# Editing an antibody Fv against a TIGR02450 family Trp-rich protein

The target, a TIGR02450 family Trp-rich protein from Cyanophyceae: MARKQKFPHLVGSKWTACQKIDGWRHFQVVNRKNKGNWVFAEIVAACDPEVRLWINAKLLKDQEIWAAGWQSLQEQELSRV

The starting Fv, with heavy (HC) and light (LC) chains each numbered sequentially: VH: EVQLQQSGPVLVKPGASVKISCKASGYTITDFFMHWVRQSNGKSLEWIGRIYPGIRIISYKHNFKDKASLTVDKSSSTAYMELHSLTSEDSAVYYCARGDFDYWGQGTTLTVSS VL: QAVVTQESALTTSPGETVTLTCRSSTGAVTTSNYANWVQEKPDHLFTGLIAGTSNRLPGVPARFSGSLIGDKAALTITGAQTEDEAIYFCALYYRGVHVFGGGTKLTVL

Backbone model:
């Protein structure tokens, strides 16, 4: 589902940061771009559209940094093995 | 063209702190993790930690959490590792390495004299 | 914590296929361990070969490949060359940290 996103579904995907980024945990990808062999995603905080930044999309595959979907703290804790 | 240029060798006394630099060129430093790794006795590698400067994600191996502090100066494209409370066991060659461990600095030899 | 184990040394000949392995003390190595392979040549020259189990890094010769074999990560050199004589390290990812193996010294005679 959202937890195992492929590149065709990157834009629009929803993510929960395991550590707050600029005060927020819930982000959505709103844009993408290629730089050489890498894909970058523009993420925007769900509740604050002025909090936006570009990250290397590879980070979204790292479950110690990002969880797929907008999760509660309890859900995020339980999804870790 | 990607290059990681580290600061030169350092000789210090026990208890001192040292700051090692790693200047990145040929890419945008905020686009990738920067890892720090040390090699003792020219053999084993120990991962120390990593920093993603774009959103300030920092991770340390547990035993280095109080030993190392990772920072990046984005304007100079330079990553830094500060090492604290040095002992002779910290004598090693220290490396910075980009994201996928694809490019490495030349190493910085740290000698902590007894 | 986790211990990553590699063969201490292997010997091969030019043109032969050799496989280096990377074992985890915590169990079978999976793609979630994002195995990386790094080559160290004399005078501390480190170069990345493989990332994320099997992704050959740019500029790396096609004779290098990464995979999972049984419970281990593996680096295979198909048609070894004399310049492949080096020390090869693997690193496995565990819950936010990377752990390096002890390295395999590959001799090509």
């Amino acid at each position: 589902m959202a937890r195992k996103q492929k590149f065709p579904h990157l834009v629009g995907s929803k993510w929960t940061a395991c550590q707050k980024i600029d005060g927020w945990r819930h982000f959505q990808v709103v844009n993408r771009k290629n730089k050489g062999n890498w894909v970058f995603a523009e993420i925007v905080a769900a509740c604050d559209p002025e909090v936006r930044l570009w990250i290397n999309a590879k980070l979204l595959k790292d479950q110690e940094i990002w969880a797929a979907g907008w999760q509660s703290l309890q859900e995020q804790e339980l999804s870790r093995v | 063209e990607v290059q990681l240029q580290q600061s030169g060798p350092v000789l210090v006394k026990p208890g001192a702190s040292v700051k090692i630099s790693c200047k990145a060129s040929g890419y945008t430093i905020t686009d990738f993790f920067m890892h720090w790794v040390r090699q003792s006795n020219g053999k084993s590698l120990e991962w120390i930690g990593r920093i993603y400067p774009g959103i300030r994600i920092i991770s340390y191996k547990h035993n280095f959490k109080d030993k190392a502090s990772l920072t990046v100066d984005k304007s100079s494209s330079t990553a830094y590792m500060e090492l604290h409370s040095l002992t002779s066991e910290d004598s090693a060659v220290y490396y910075c390495a980009r994201g996928d461990f694809d490019y490495w600095g030349q190493g910085t030899t740290l000698t902590v004299s007894s | 914590q986790a211990v990553v184990t590699q063969e201490s040394a292997l010997t091969t000949s030019p043109g032969e296929t050799v496989t280096l392995t990377c074992r985890s003390s915590t169990g079978a190595v999976t793609t979630s361990n994002y195995a990386n392979w790094v080559q160290e040549k004399p005078d501390h020259l480190f170069t990345g070969l493989i990332a994320g189990t099997s992704n050959r890094l740019p500029g790396v010769p096609a004779r290098f490949s990464g995979s999972l074999i049984g419970d281990k990560a593996a680096l295979t050199i198909t048609g070894a060359q004399t310049e492949d004589e080096a020390i090869y390290f693997c690193a496995l990812y565990y819950r936010g940290v990377h752990v390096f193996g002890g390295g395999t010294k590959l001799t090509v005679l």

Every structure, and every verdict on whether an edit helped binding, was computed rather than measured.

## LC Y93->P

Per the model, binding after LC Y93->P moved downward from the starting design. This CDR-L3 tyrosine had hydrogen-bonded to target D62 and rested against D62 and E64, whereas proline made no lasting contact. Proline has neither the reach nor the hydroxyl of tyrosine, which probably explained the loss.

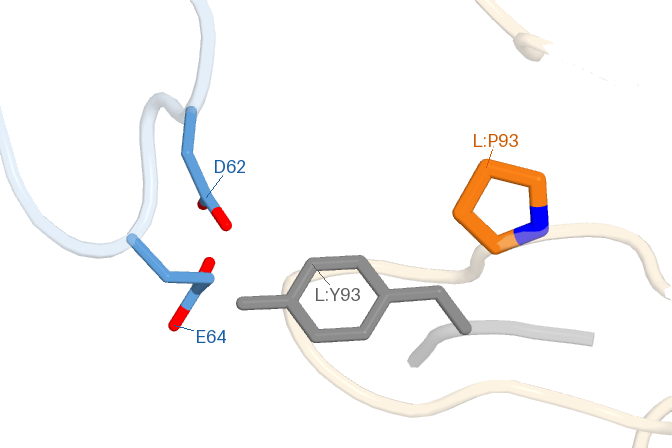
LC Y93->P, with the old side chain in gray, the new one in orange, and target D62 and E64 in blue. Here and below, any dashes link polar atoms that lie close in one sampled model; the text goes by what most predictions agree on, which may be fewer bonds.

## HC D100->S

In the HC D100->S variant, predicted recognition of the target was far poorer than in the starting design. The CDR-H3 aspartate had formed a salt bridge with target K58, which neutral serine cannot do. The variant could not be placed reliably on the target, so blaming the missing charge remained an inference.

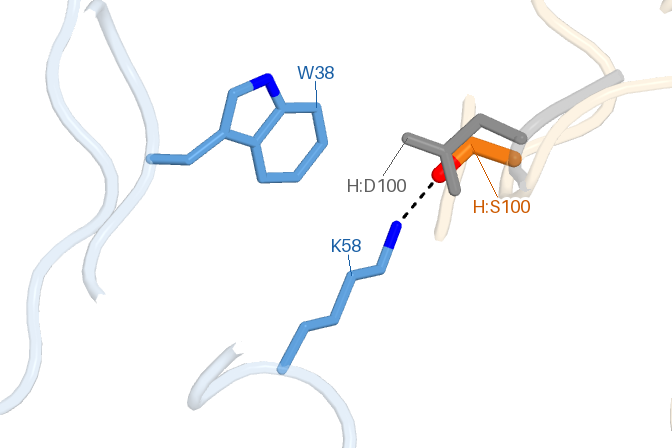
HC D100->S beside target W38 and K58.

## LC G96->R

The modelled interface after LC G96->R was plausibly less stable than the starting one. In CDR-L3, glycine had only grazed target E64. Arginine lay against target Q19 and E64 and hydrogen-bonded to the E64 backbone, but neighbouring LC R95 lost its salt bridge to E64. The new contacts apparently did not repay that loss.

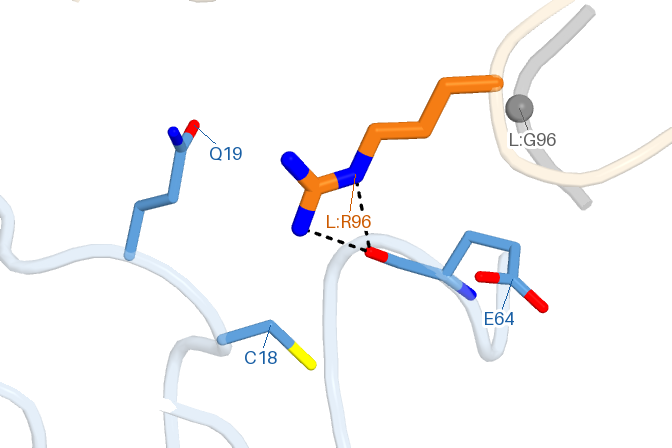
LC G96->R with target C18, Q19 and E64.

## HC Y52->L

Carrying HC Y52->L, the binder was expected to attach far less firmly than the starting design. The CDR-H2 tyrosine had packed against target N56 and L59 while hydrogen-bonding to the N56 backbone. Leucine gave no dependable pose, suggesting that hydrophobicity alone could not replace a ring bearing a hydroxyl.

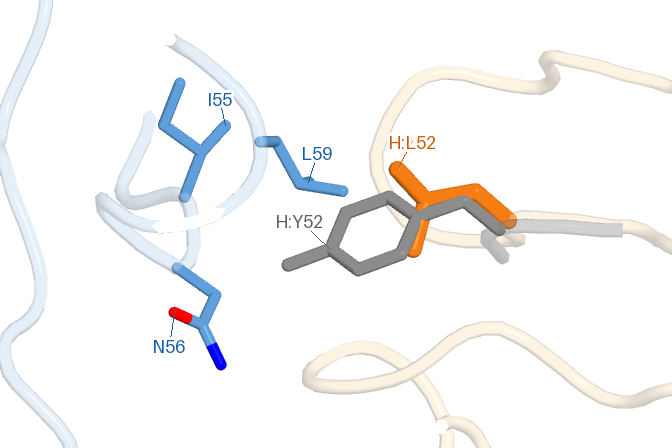
HC Y52->L near target I55, N56 and L59.

## HC Y52->V

The HC Y52->V variant's predicted affinity sank far below that of the starting design. Valine is shorter still than leucine and likewise has no side-chain group to bond with the target N56 backbone. Its placement was also uncertain, and the two results pointed to a need for tyrosine's reach, its hydroxyl, or both.

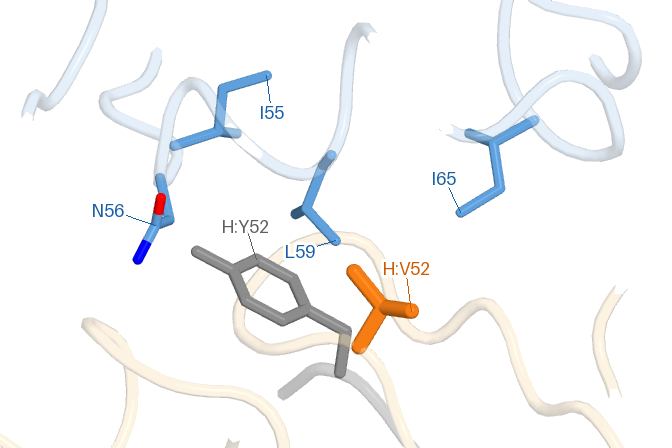
HC Y52->V with target I55, N56, L59 and I65.

## HC D31->S

Computed affinity following HC D31->S decreased sharply from the starting level. In CDR-H1, aspartate had paired with the positive charge of target K35, leaned on F40 and made a backbone hydrogen bond to N56. No trustworthy pose emerged with serine, perhaps because a small polar group could not substitute for the charge.

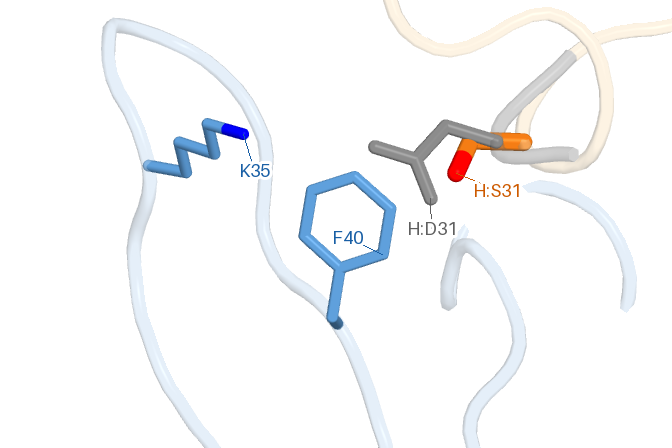
HC D31->S next to target K35 and F40.

## HC R50->V

Per the model, binding after HC R50->V fell steeply relative to the starting design. This CDR-H2 arginine had made a salt bridge with target D62. Short, nonpolar valine offers an acidic residue no such partner, a likely reason for the drop, although the variant's own contacts could not be established.

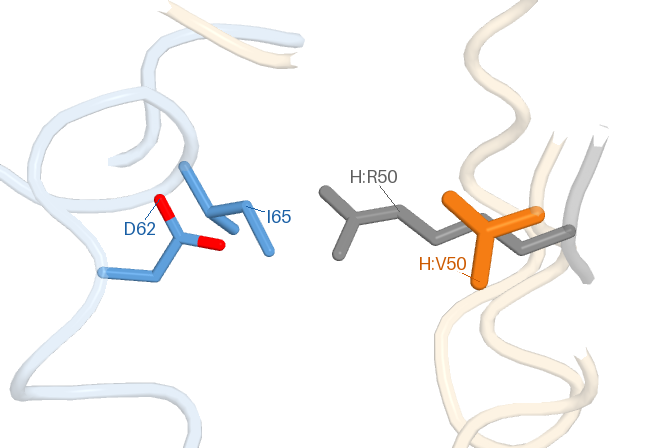
HC R50->V with target D62 and I65.

## LC Y93->N/LC R95->K

In the LC Y93->N/LC R95->K variant, modelled recognition was much poorer than at the start. The CDR-L3 tyrosine had engaged target D62 and E64, and the arginine had formed a salt bridge with E64. Lysine kept the positive charge while asparagine gave up the ring, but with two edits and no reliable pose, their effects could not be separated.

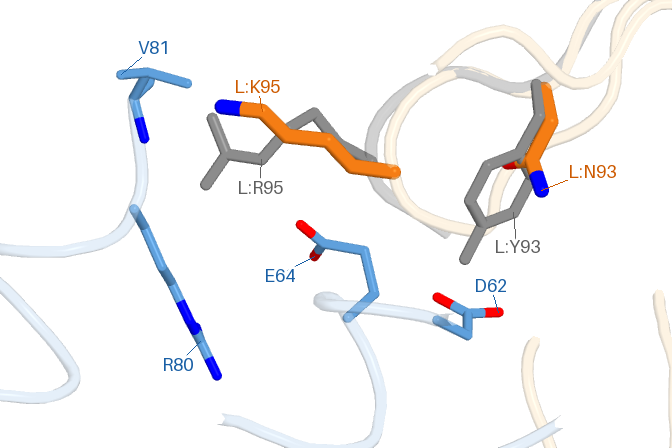
LC Y93->N/LC R95->K laid onto the earlier design's pose, with target D62, E64, R80 and V81.

## HC F33->Y

The predicted interface after HC F33->Y was plausibly less stable than the starting one. The CDR-H1 phenylalanine had sat against both target L59 and I65, while tyrosine kept only L59. The added hydroxyl was probably a poor match for this nonpolar patch. The starting design remained the best design so far.

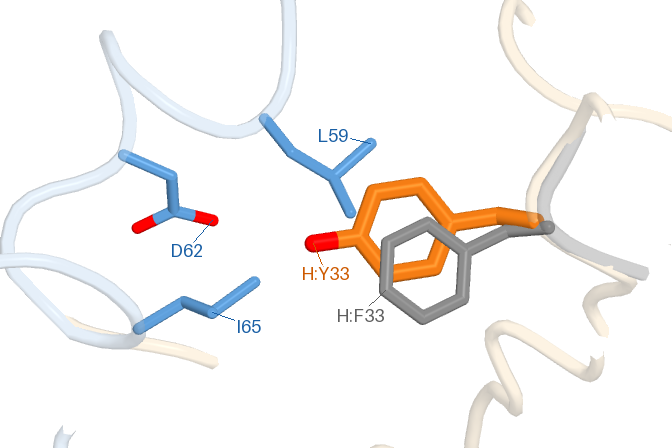
HC F33->Y beside target L59, D62 and I65.

## LC Y34->W

Carrying LC Y34->W, the binder was predicted to attach more firmly than the starting design. In CDR-L1, tyrosine had hydrogen-bonded to the backbone of target K61, and tryptophan instead packed against D62. The broad indole surface seemed to be worth more than the bond it replaced. This edit was carried forward as the best design so far.

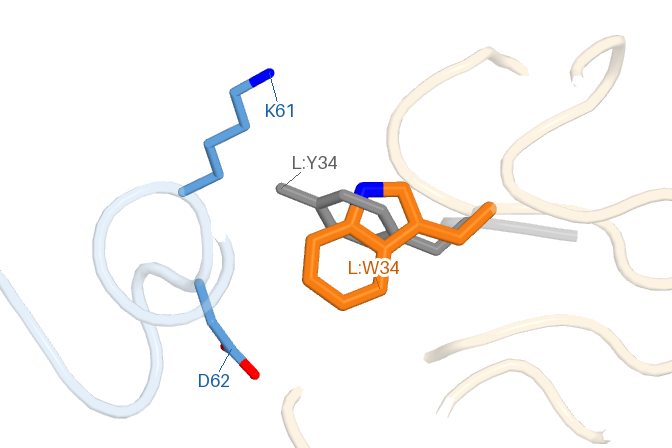
LC Y34->W with target K61 and D62.

## HC D31->Y

The HC D31->Y variant's computed affinity dropped far below the best design so far. Tyrosine preserved the contact with target F40 and the backbone hydrogen bond to N56, and even added packing against W54. It lost the salt bridge to K35, however. Since small serine and large tyrosine both fared badly, negative charge was the likeliest requirement here.

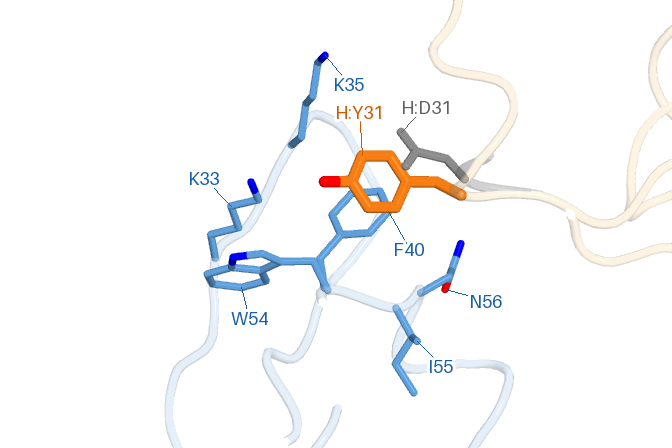
HC D31->Y among target K35, F40, W54 and N56.

## HC F33->R

Predicted affinity following HC F33->R decreased greatly against the best design so far. A flexible, charged side chain replaced the ring that had covered target L59 and I65, and the binding pose became uncertain. Together with the tyrosine result, this suggested that the patch favored a wholly nonpolar partner.

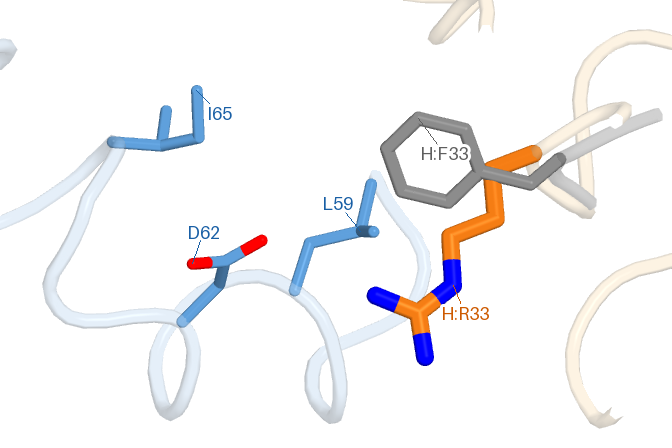
HC F33->R near target L59, D62 and I65.

## HC I57->S/LC R95->K

Per the model, binding after HC I57->S/LC R95->K stayed about level with the best design so far. In CDR-H2, isoleucine had packed against target I65, which serine only brushed. Lysine still lay against target E64 but lacked arginine's salt bridge to it and its hydrogen bond to the target R80 backbone.

The close approach of like charges at R80 also disappeared, which may have offset those losses. Neither edit was kept.

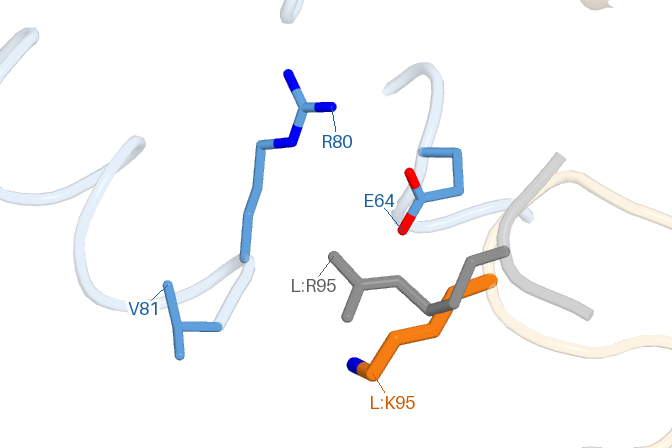
LC R95->K with target E64, R80 and V81.

## HC I57->Y/LC R56->F

In the HC I57->Y/LC R56->F variant, predicted recognition was better than in the best design so far. Tyrosine maintained the packing against target I65. In CDR-L2, arginine had only skimmed target M1, A2 and R3, whereas phenylalanine settled against M1, a suitable nonpolar partner for a ring. Either edit or both could have brought the gain, and both were carried forward alongside LC W34.

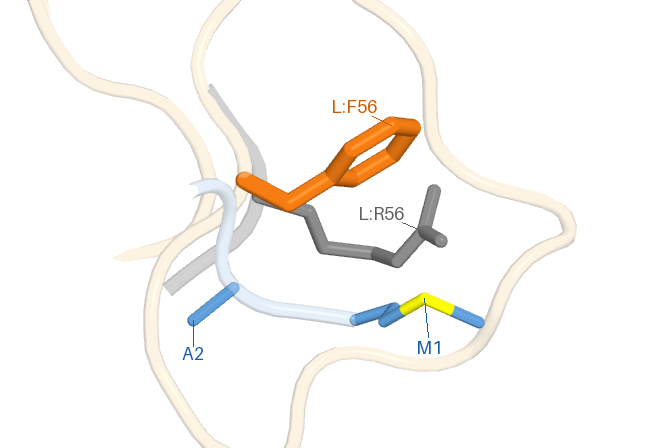
LC R56->F beside target M1 and A2.

## LC Y93->F

The modelled interface after LC Y93->F was plausibly less stable than in the best design so far. Without the hydroxyl, the hydrogen bond to target D62 vanished and the ring hardly reached that residue. Elsewhere, LC W34 gained contact with target K61 and LC F56 lost its packing on M1. Because the edit removed only the hydroxyl, it suggested that this group helped seat the light chain.

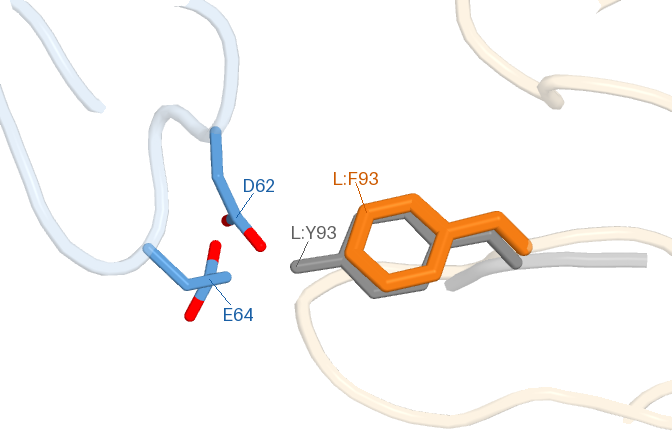
LC Y93->F with target D62 and E64.

## LC G96->L

Carrying LC G96->L, the binder was expected to hold far less firmly than the best design so far. Leucine pressed against target E64, which glycine had scarcely met. HC Y57 gained packing on target I21 and a hydrogen bond to the Q19 backbone, while LC W34 shifted from target D62 to K61.

These contacts did not readily explain so large a drop. As arginine had also done worse here, the loop may have depended on glycine's small size or backbone freedom.

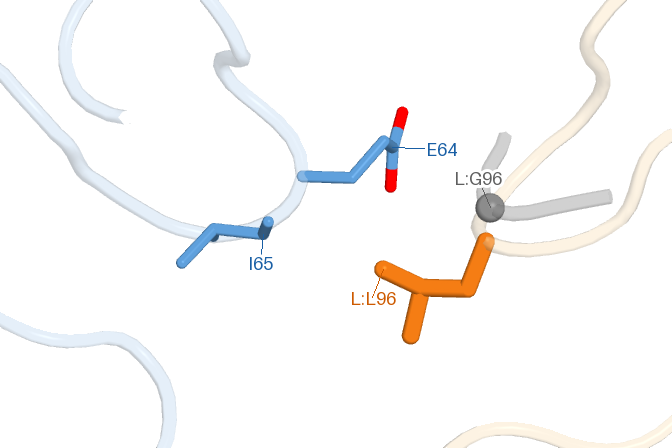
LC G96->L next to target E64 and I65.

## HC G54->V

The HC G54->V variant's predicted affinity rose above the best design so far. This CDR-H2 glycine had made only glancing contact with L53, on a target strand, and valine packed against it. Unlike LC G96, this position faced a hydrophobic residue and apparently had room for a small branched side chain. The edit was carried forward.

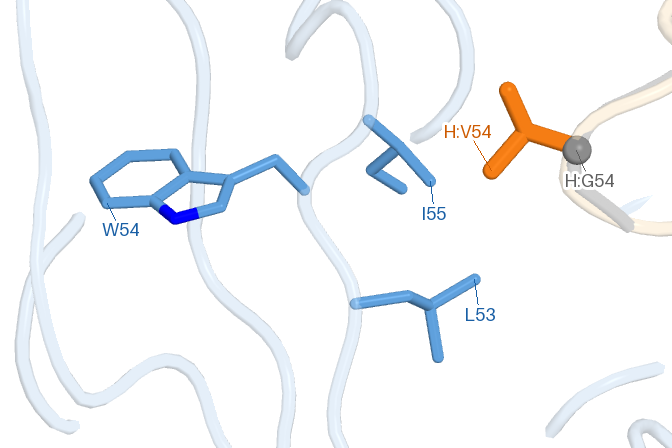
HC G54->V with target L53, W54 and I55.

## LC F56->R/LC Y93->D

Computed affinity following LC F56->R/LC Y93->D decreased markedly from the best design so far. LC F56 had by then only lightly touched the target's N-terminus, and the restored arginine held no consistent contact. Aspartate replaced the tyrosine's hydrogen bond and packing with a negative charge close to target D62. LC W34 also moved from target D62 to K58, and HC Y52 lost its packing on target N56.

Repulsion at D62 was a plausible cause, though neither edit was tested alone. Both were discarded.

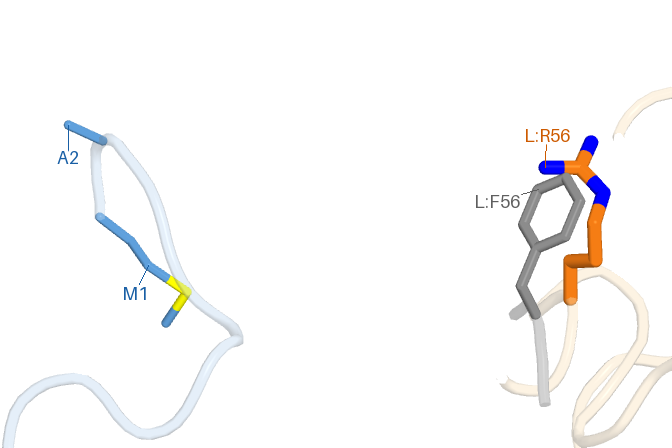
LC F56->R near target M1 and A2.

## The final design: HC G54->V/HC I57->Y/LC Y34->W/LC R56->F

The best design overall had a confidently modelled interface and was predicted to bind far better than the start.

Its sequence was: VH: EVQLQQSGPVLVKPGASVKISCKASGYTITDFFMHWVRQSNGKSLEWIGRIYPVIRYISYKHNFKDKASLTVDKSSSTAYMELHSLTSEDSAVYYCARGDFDYWGQGTTLTVSS VL: QAVVTQESALTTSPGETVTLTCRSSTGAVTTSNWANWVQEKPDHLFTGLIAGTSNFLPGVPARFSGSLIGDKAALTITGAQTEDEAIYFCALYYRGVHVFGGGTKLTVL

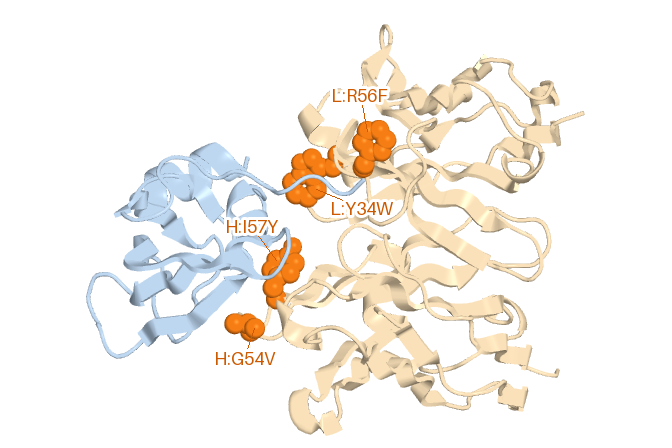
The whole final complex, with the target in pale blue, the binder in pale orange, and side chains that differ from the start as orange spheres.

## What this target wanted from a binder

The predictions favored matched charges: acidic HC D31 and HC D100 opposite target K35 and K58, and basic HC R50 opposite target D62. Every neutral replacement tried at these positions carried a large penalty. The final model also paired HC R56 with target D22, a contact never tested by an edit, and LC R95 with target E64, a salt bridge that one double variant gave up without a clear net cost.

They also favored tyrosine where a ring and a hydrogen bond worked together, at HC 52 against target N56 and L59 and at LC 93 against target D62. Nonpolar patches were best served by phenylalanine at HC 33, over target L59 and I65, and valine at HC 54, against target L53. Tryptophan at LC 34 supplied broad packing on target D62. HC Y57 and LC F56 were favored as a pair, while the unedited HC F32 and HC I55 covered target W38 and I21.

The predictions argued against adding polarity at HC 33, replacing either hydrogen-bonding tyrosine, or putting a bulky residue at LC 96, and probably against placing an acid beside target D62. Extra contacts were no guarantee of better predicted binding, least of all when they came at the price of an existing salt bridge.